Nanobody design against a Streptococcus AAA family ATPase

The starting design was a 115-residue nanobody (VHH) that sat against a patch of strands, helices and loops on its target, an AAA family ATPase from Streptococcus. All structures and binding effects described here were computed, and none is an experimental finding.

Target sequence: MKIQLIGYAGAGKSTLAKKLARYYQIPFCHLDNIQFLPNWKSQSAENFNKILDLFLNNHDSWVIDGNYSKYHFNRRLEEADCIIFMNFPAYLSFFRVLKRYLRYRGHSRPDMAEGCLEKLDWEFIWRILYRGRNKKKRTIFEKICKDYSSKMVILKNQKEIDDFLKQQKIAES

Starting design: QLQLVESGGGLVQAGGSMRLSCAASRNSGIALMGWHRQAPGKQRELVAKIAVGNTYYADSVKGRFTISRDNTKNTVYLQMNSLKVEDTAVYYCAAVSLERAGLYWGQGTQVTVSS

Structure prediction before any mutation:
């Protein structure tokens, strides 16, 4: 079982990915944890490729959370049994980011590299939501939707996530 | 494993209508269901799919075909209206199962549209 989650920032990809990996008892890879070293230092492209290649070669099952279209993306999409696209409208992503900031004020999020602090300001949120939705990224997602339509599930809001989990019989109980 | 059984195919006159059905053998873990078709000498193509919150249609069938799912019966339907000779193909039901890990196919049902 191989599940690739893709989508826009602030859509709850990591939360859904962790639930799926835990329920099916399969390996979880959060690509942000490869990219971001302590204190927001960036992983080298060569090392990123090595780490991800090793993960893909050593596991027959996985849940991968993250876009990172430069790193084995075609391989991940081809190998996936299901691709889950978290296509939230910008306004929902904004409110989810704001809500998460208020919950984790001055503390690193569990799905980010150790030593990273999330600081909320209006300009920072605005840049994340706009840059995460630029023409280049939209074009990539449009191509994936066209090329992998037969195995893609698109989730656009929290109700659809909840309905998806219910349909899979992944209960909160 | 997961078994898919198509029904409802056959011969229909151009401009006519037909409804395909596909029943899944299990009441579990299906992430999406859909219909593909393969015309003689052509590649299999996605016609329509249904998942939580959305449907998809190939451009060639938009406005003529409607996909629906009955979750209580684990059955997907394809309502085909305004049929054309170009719609002649073997129609395959498909399902992506997370629980059974993979893409599953039915045996196919022939749809023939006569002029």
């Amino acid at each position: 079982m191989k599940i690739q989650l893709i989508g826009y920032a602030g859509a709850g990809k990591s939360t859904l990915a962790k639930k799926l990996a835990r329920y099916y008892q399969i390996p979880f890879c959060h690509l942000d944890n490869i990219q971001f070293l302590p204190n927001w230092k960036s992983q080298s492209a060569e090392n990123f490729n090595k780490i991800l290649d090793l993960f893909l070669n050593n596991h027959d099952s996985w849940v991968i959370d993250g876009n990172y279209s430069k790193y084995h993306f075609n391989r991940r999409l081809e190998e996936a049994d299901c691709i889950i696209f978290m296509n939230f409208p910008a306004y929902l992503s904004f409110f989810r980011v704001l809500k998460r900031y208020l919950r984790y004020r001055g503390h690193s999020r569990p799905d980010m590299a150790e030593g990273c602090l999330e600081k909320l300001d209006w300009e920072f949120i605005w840049r994340i939501l706009y840059r995460g939705r630029n023409k280049k990224k939209r074009t990539i997602f449009e191509k994936i939707c066209k090329d992998y339509s037969s195995k893609m599930v698109i989730l656009k809001n929290q109700k659809e996530i909840d309905d998806f989990l219910k349909q899979q019989k992944i209960a909160e109980s | 494993q997961l078994q898919l059984v198509e029904s409802g195919g056959g011969l229909v006159q151009a401009g006519g209508s037909m409804r395909l059905s596909c029943a899944a053998s299990r009441n579990s873990g299906i992430a999406l269901m859909g219909w593909h078709r393969q015309a003689p000498g052509k590649q299999r193509e996605l016609v329509a799919k249904i998942a939580v919150g959305n449907t998809y249609y190939a451009d060639s069938v938009k406005g003529r075909f409607t996909i629906s799912r009955d979750n209580t019966k684990n059955t997907v339907y394809l309502q085909m209206n305004s049929l054309k000779v170009e719609d002649t193909a073997v129609y395959y039901c498909a399902a992506v199962s997370l629980e059974r890990a993979g893409l599953y196919w039915g045996q196919g049902t022939q749809v023939t549209v006569s002029s």

Numbering runs sequentially along each chain and follows no antibody scheme. The binder's CDR2 lay along the target strand from Met152 to Leu155, with binder Lys49 and Asn54 hydrogen-bonded to its backbone. In CDR1, Leu32 rested on target residues Ser150 to Val153, and the backbone of Ile30 bonded to target Gln168. CDR3 placed Leu98 in a largely hydrophobic pocket formed by target Ile3, Tyr24, Cys82, Phe164 and Gln168. Each trial was made on, and compared with, the best design up to that point, called the working design.

Trial 1. Asparagine in place of binder Leu98 was predicted to be a large regression from the working design. The variant could not be placed on the target with confidence, so its contacts were unknown. Asparagine is close to leucine in size but polar, and burying its amide beside target Ile3 and Phe164 would probably mean shedding water for little return. Leucine stayed.

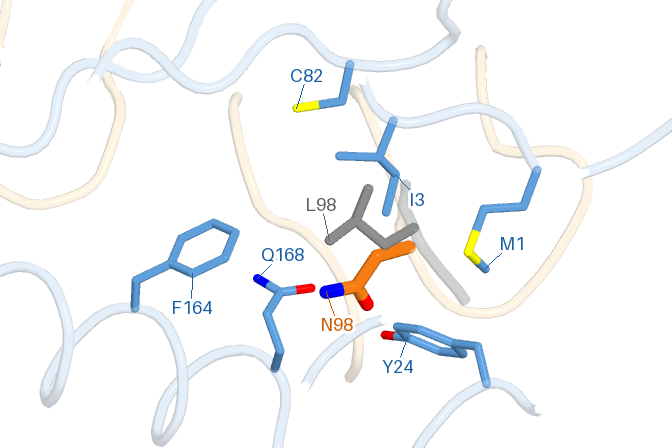
Asparagine (orange) in place of binder Leu98 (gray), laid onto the earlier design's pose, with target Ile3, Tyr24, Cys82 and Phe164 in blue. Here and below, any dashes link polar atoms that lie close in one sampled model; only those that persist from model to model count as bonds in the text.

Trial 2. The variant with prolines in place of binder Gly29 and Ala31 was expected to bind less tightly than the working design. Both CDR1 residues had only grazed the target, Gly29 near target Gln167 and Gln168, and Ala31 near those and target Cys82, Val153 and Phe164. No reliable pose emerged. Proline restricts the backbone and removes its amide hydrogen, which may have distorted the loop, though this trial could not separate the two changes. Neither was kept.

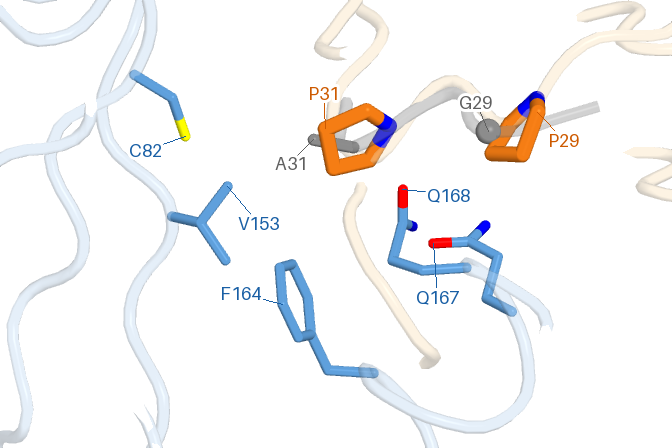
Prolines in place of binder Gly29 and Ala31, with target Cys82, Val153, Phe164, Gln167 and Gln168.

Trial 3. With isoleucine in place of binder Val96 and phenylalanine in place of Leu98, predicted affinity was raised relative to the working design. In CDR3, Ile96 stayed against target Lys151 but no longer met Cys82. Phe98 occupied the same pocket as leucine, adding target Met1 and Leu20 and giving up Gln168. Elsewhere, binder Leu46, Asn54 and Tyr56 gained packing against target Ser150, Ile154 and Ser149, respectively, while binder Leu32 lost its packing with target Met152, and binder Lys49 with target Ser149. The aromatic ring plausibly filled the pocket better, but neither change was tested alone. Both entered the working design.

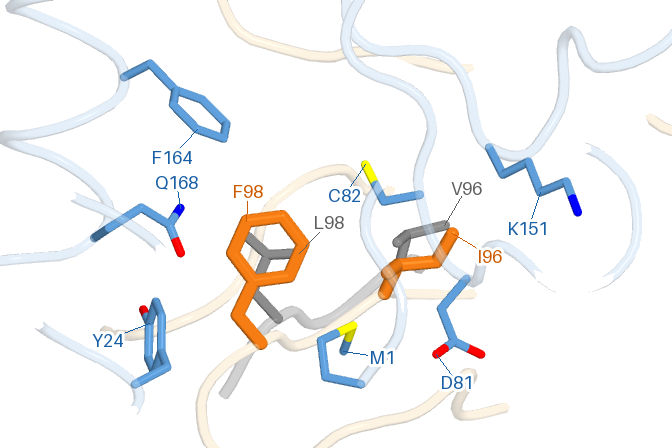
Isoleucine in place of binder Val96 and phenylalanine in place of Leu98, with target Met1, Tyr24, Cys82, Lys151 and Phe164.

Trial 4. The variant with glutamine in place of binder Ala31 was modelled as engaging the target far less strongly than the working design did. The alanine's methyl group now rested against target Phe164, whereas the variant had no dependable placement. A long polar side chain probably fitted poorly so close to that ring. The change was dropped.

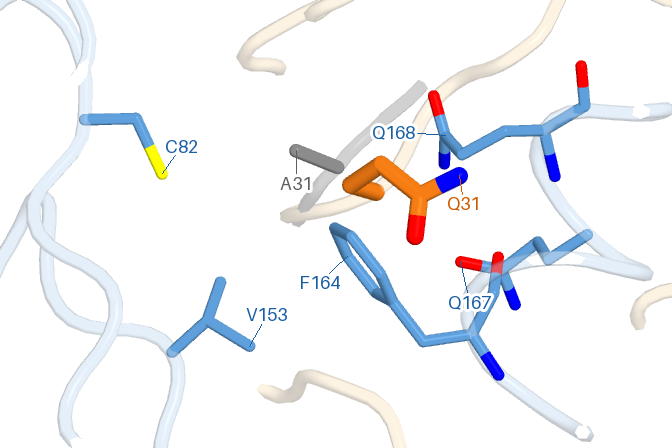
Glutamine in place of binder Ala31, laid onto the earlier design's pose, with target Cys82, Val153, Phe164 and Gln168.

Trial 5. Tyrosine in place of binder Phe98 was flagged for a large predicted loss of affinity. Phenylalanine had been surrounded by target Met1, Ile3, Leu20, Tyr24, Cys82 and Phe164, and no trustworthy complex was obtained with tyrosine. The two differ only by a hydroxyl, which may have lacked either room or a hydrogen-bond partner. Together with the asparagine result, this suggested a pocket intolerant of polar groups. Phenylalanine stayed.

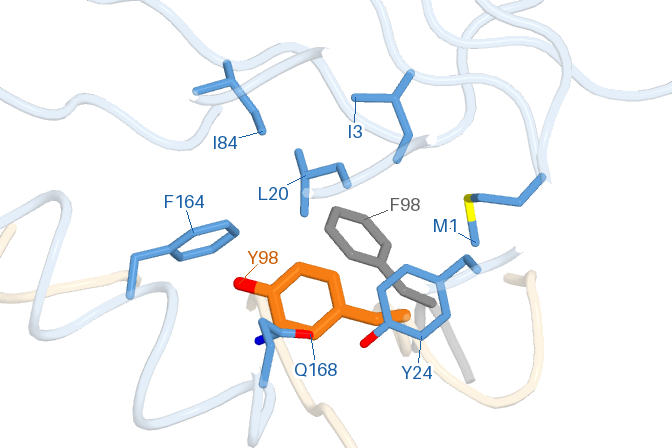
Tyrosine in place of binder Phe98, laid onto the earlier design's pose, with target Ile3, Leu20, Tyr24, Ile84 and Phe164.

Trial 6. Proline in place of binder Gly29 was annotated as strongly affinity-reducing in the prediction. Glycine had made only glancing contact with target Tyr24, Gln167 and Gln168, and the variant's position was uncertain. Such light contacts did not explain the loss. CDR1 may have needed a backbone shape that glycine allows and proline cannot adopt. The change was discarded.

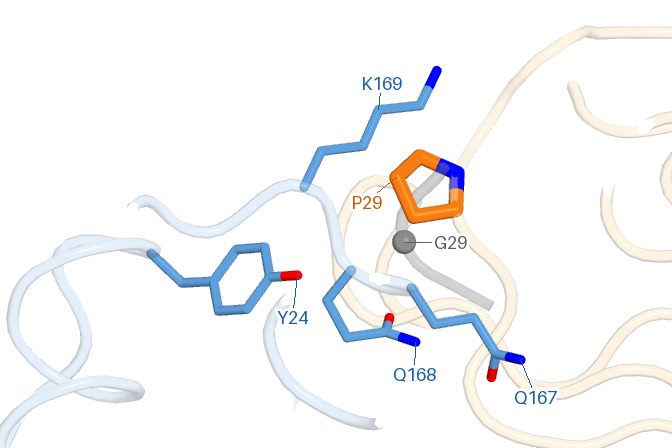
Proline in place of binder Gly29, with target Tyr24, Gln167, Gln168 and Lys169.

Trial 7. Phenylalanine in place of binder Asn54 was computed to be a large regression from the working design. This CDR2 asparagine had lain against target Ile154 and hydrogen-bonded to its backbone. The variant found no convincing pose. A phenyl ring cannot supply that bond, and its bulk may also have kept the loop away from the strand. Asparagine was retained.

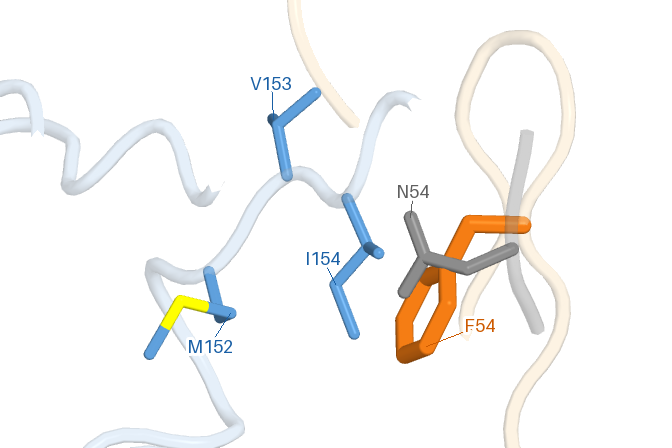
Phenylalanine in place of binder Asn54, with target Met152, Val153 and Ile154.

Trial 8. The variant with glutamate in place of binder Ala51 was expected to bind less tightly than the working design. Glutamate kept this CDR2 position's contact with target Val153 and added a hydrogen bond to the backbone of target Ile154. Binder Asn54 gained a bond to target Lys156 as the backbone of binder Gly53 lost one. Packing was also lost between binder Ala31 and target Phe164, and between binder Asn54 and target Ile154. Accommodating the long side chain may have cost more than the new bond returned, and it was not kept.

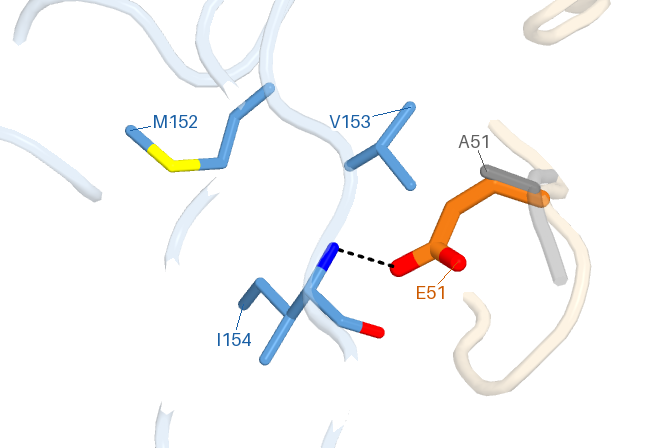
Glutamate in place of binder Ala51, with target Met152, Val153 and Ile154.

Trial 9. With aspartate in place of binder Ala51, predicted affinity was raised relative to the working design. Like glutamate, it kept target Val153 and bonded to the backbone of target Ile154, but the packing of binder Ala31 and Asn54 survived. Asn54 also gained packing and a hydrogen bond with target Lys156, and binder Leu32 regained target Met152. Bonds from binder Lys49 to target Ser149 and from binder Gly53 to target Lys156 were lost. Being one methylene shorter than glutamate, aspartate seemingly reached the strand with less disturbance to nearby packing. It joined the working design.

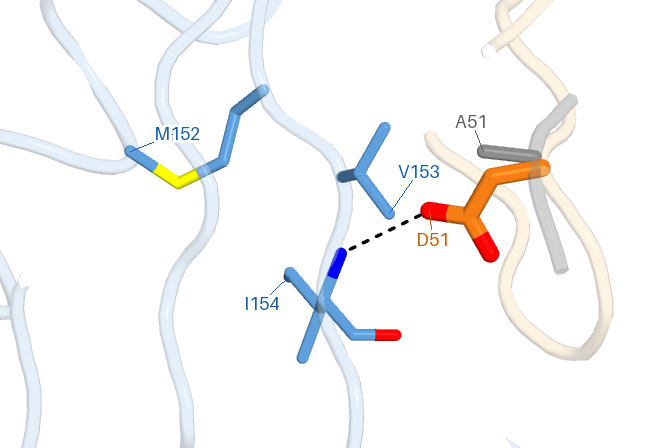
Aspartate in place of binder Ala51, with target Met152, Val153 and Ile154.

Trial 10. The variant with glutamine in place of binder Ala31 and phenylalanine in place of Asp51 was predicted to engage the target far less strongly than the working design did. It could not be positioned reliably. Phenylalanine could not reproduce aspartate's bond to target Ile154, and glutamine beside target Phe164 had already fared badly alone, so either change could have contributed. Both were dropped.

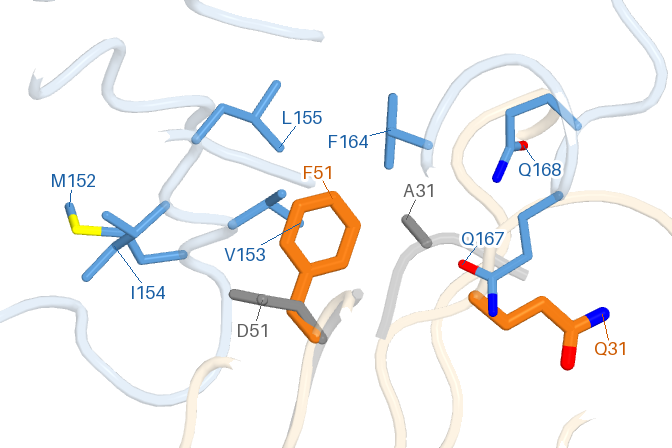
Glutamine in place of binder Ala31 and phenylalanine in place of Asp51, laid onto the earlier design's pose, with target Val153, Ile154 and Phe164.

Trial 11. Tyrosine in place of binder Asn27, with phenylalanine in place of Leu32, was flagged for a large predicted loss of affinity. In CDR1, Asn27 had only brushed target Gln167, whereas Leu32 had sat against target Lys151, Met152 and Val153. No credible pose was found. Crowding by a rigid ring at position 32 was one possible cause, though the tyrosine could not be ruled out. Neither change was carried forward.

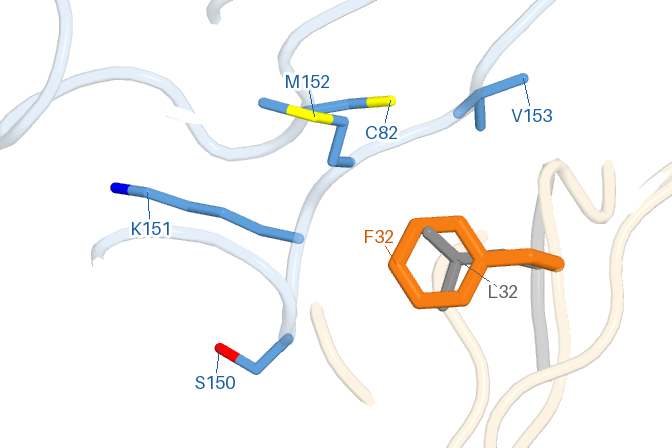
Phenylalanine in place of binder Leu32, with target Cys82, Ser150, Lys151, Met152 and Val153.

Trial 12. Valines in place of binder Ala31 and Ile96 were together annotated as affinity-reducing in the prediction. Val31 reached target Val153 and Gln168 as well as Phe164, Val96 kept target Lys151, and binder Leu32 gained target Ser150. However, binder Phe98 lost target Leu20 and Ile84, and binder Ser28 lost target Lys169. Extra bulk at position 31 may have eased Phe98 partly out of its pocket, although the reversion at 96 could also have mattered. The working design was unchanged.

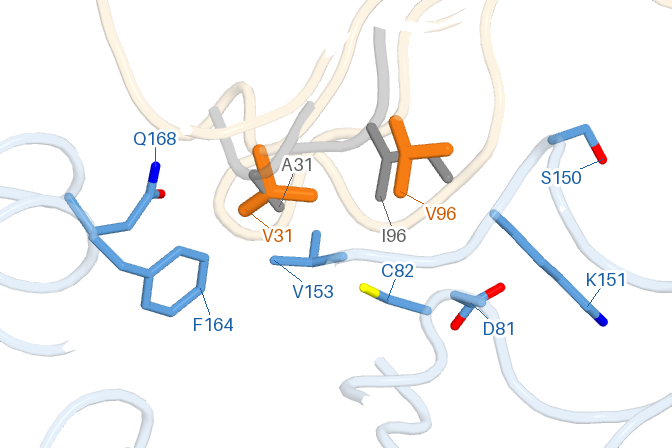
Valines in place of binder Ala31 and Ile96, with target Lys151, Val153, Phe164 and Gln168.

Trial 13. Threonine in place of binder Asp51, with arginine in place of Asn54, was predicted to be a large regression from the working design. Thr51 still touched target Val153, and Arg54 formed a salt bridge with target Glu160, but the arginine lay close to the like charge of target Lys156. Neither position now bonded to the backbone of target Ile154. Among other shifts, binder Leu32, Tyr56 and Phe98 lost target Met152, Ser149 and Ile84, respectively. The salt bridge apparently could not offset the repulsion and the lost strand bonds. Both changes were set aside.

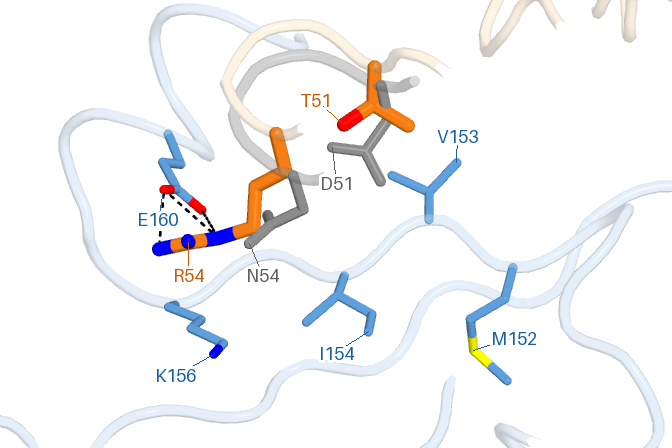
Threonine in place of binder Asp51 and arginine in place of Asn54, with target Val153, Ile154, Lys156 and Glu160.

Trial 14. The variant with glutamine in place of binder Tyr56 was expected to bind less tightly than the working design. Glutamine preserved this CDR2 position's contact with target Ser149 and added a hydrogen bond to the backbone of target Cys145. The contacts therefore did not account for the decline. Tyrosine stayed.

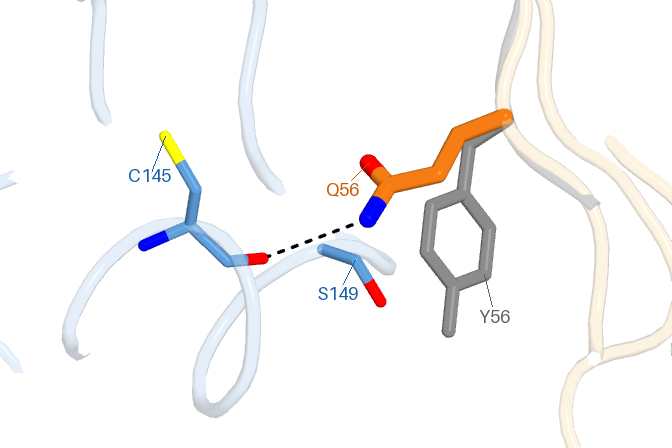
Glutamine in place of binder Tyr56, with target Cys145 and Ser149.

Trial 15. With glutamine in place of binder Ala31, this time alongside Asp51, predicted affinity was sharply lowered relative to the working design. As in trial 4, replacing the methyl group against target Phe164 left no reliable pose. The altered CDR2 had apparently made this spot no more accommodating, and alanine was retained.

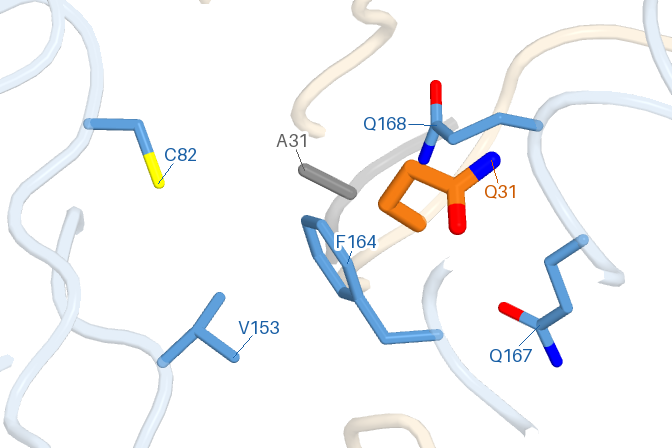
Glutamine in place of binder Ala31, with target Cys82, Val153, Phe164, Gln167 and Gln168.

Trial 16. The variant with methionine in place of binder Ala31 was modelled as engaging the target far less strongly than the working design did. Methionine kept target Phe164 and reached Cys82, while binder Phe98 lost target Cys82 and Ile84 and picked up Gln168. Binder Lys49 regained its bond to the backbone of target Ser149. Methionine appeared to compete with Phe98 for space, and since it is nonpolar, size was the likelier common problem at position 31. The change was dropped.

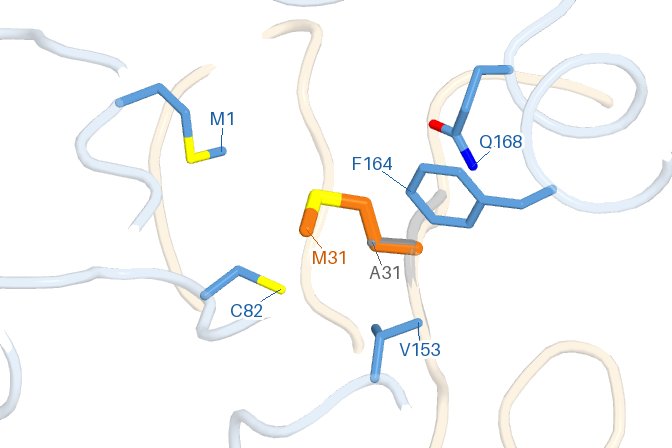
Methionine in place of binder Ala31, with target Met1, Cys82, Val153, Phe164 and Gln168.

Trial 17. Threonine in place of binder Gly29, with methionine in place of Ala101, was flagged for a large predicted loss of affinity. Gly29 had by then formed a backbone-to-backbone hydrogen bond with target Gln167, which threonine exchanged for packing against target Gln168 and Lys169. In CDR3, Met101 touched target Met1, just as alanine had. Binder Ser28 lost target Lys169, and binder Phe98 lost target Ile84. A reshaped CDR1 would fit the earlier proline results, but the two changes were not separated. Neither was kept.

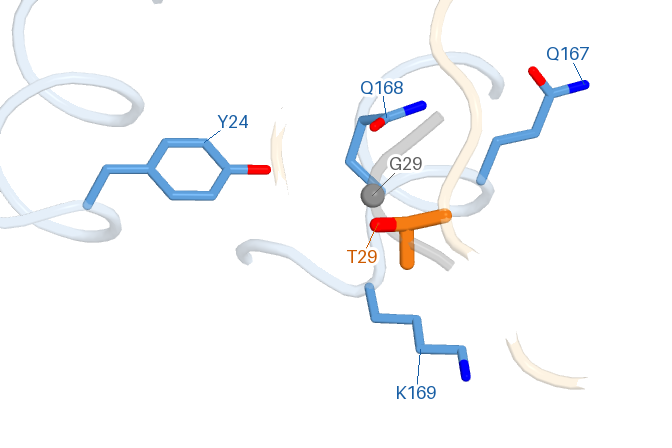
Threonine in place of binder Gly29, with target Tyr24, Gln167, Gln168 and Lys169.

Trial 18. Threonine in place of binder Ile30, with tyrosine in place of Leu32, was annotated as strongly affinity-reducing in the prediction. Ile30 had bonded through its backbone to target Gln168, and Leu32 had covered target Lys151 to Val153. The variant's placement remained unresolved. As in trial 11, an aromatic ring at position 32 may have been too bulky, but a second change again clouded the cause. Both were discarded.

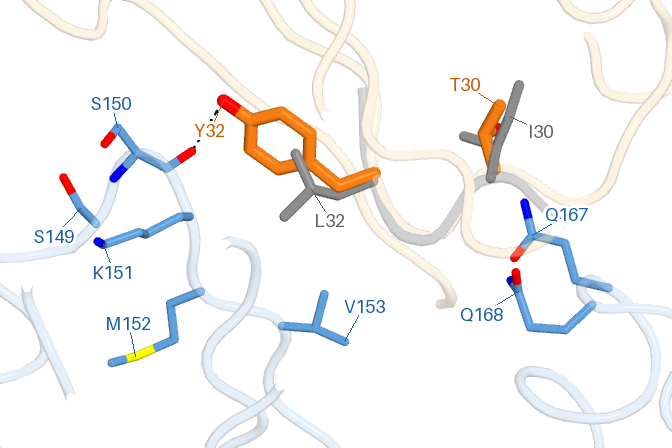
Threonine in place of binder Ile30 and tyrosine in place of Leu32, with target Lys151, Met152, Val153 and Gln168.

The best design overall came from trial 9, with aspartate in place of binder Ala51, isoleucine in place of Val96 and phenylalanine in place of Leu98. It was predicted to bind far better than the starting design, with moderate confidence in the modelled interface.

Final design: QLQLVESGGGLVQAGGSMRLSCAASRNSGIALMGWHRQAPGKQRELVAKIDVGNTYYADSVKGRFTISRDNTKNTVYLQMNSLKVEDTAVYYCAAISFERAGLYWGQGTQVTVSS

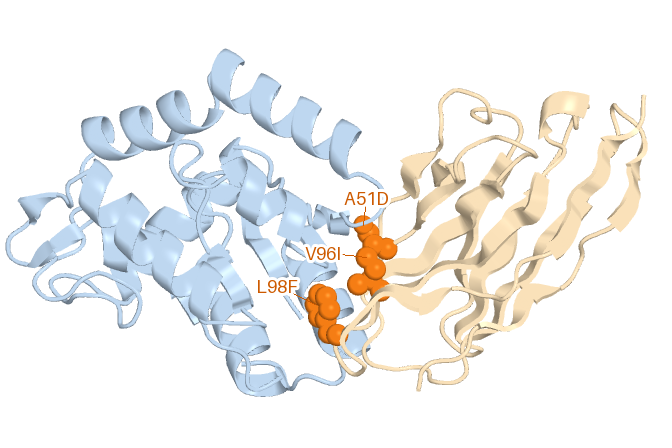
The whole final complex, with the target pale blue, the binder pale orange and the side chains that differ from the start as orange spheres.

The predictions favored a binder with two anchors. One was a large, wholly nonpolar side chain at binder position 98, where phenylalanine, introduced together with Ile96, sat among target Met1, Ile3, Leu20, Tyr24, Cys82, Ile84 and Phe164. The other was the short polar side chains of binder Asp51 and Asn54, bonded to the backbone of target Ile154, with binder Lys49 holding the same strand at target Met152. Binder Leu32, Val52 and Tyr56 supplied packing around these anchors. In CDR1, the predictions preferred glycine at 29 and a small alanine at 31. They disfavored polar groups at 98, anything larger than alanine at 31, longer or bulkier side chains at 51 and 54, and, less certainly, aromatic rings at 32. An added contact or hydrogen bond tended not to pay when it came with a poorer fit at either anchor.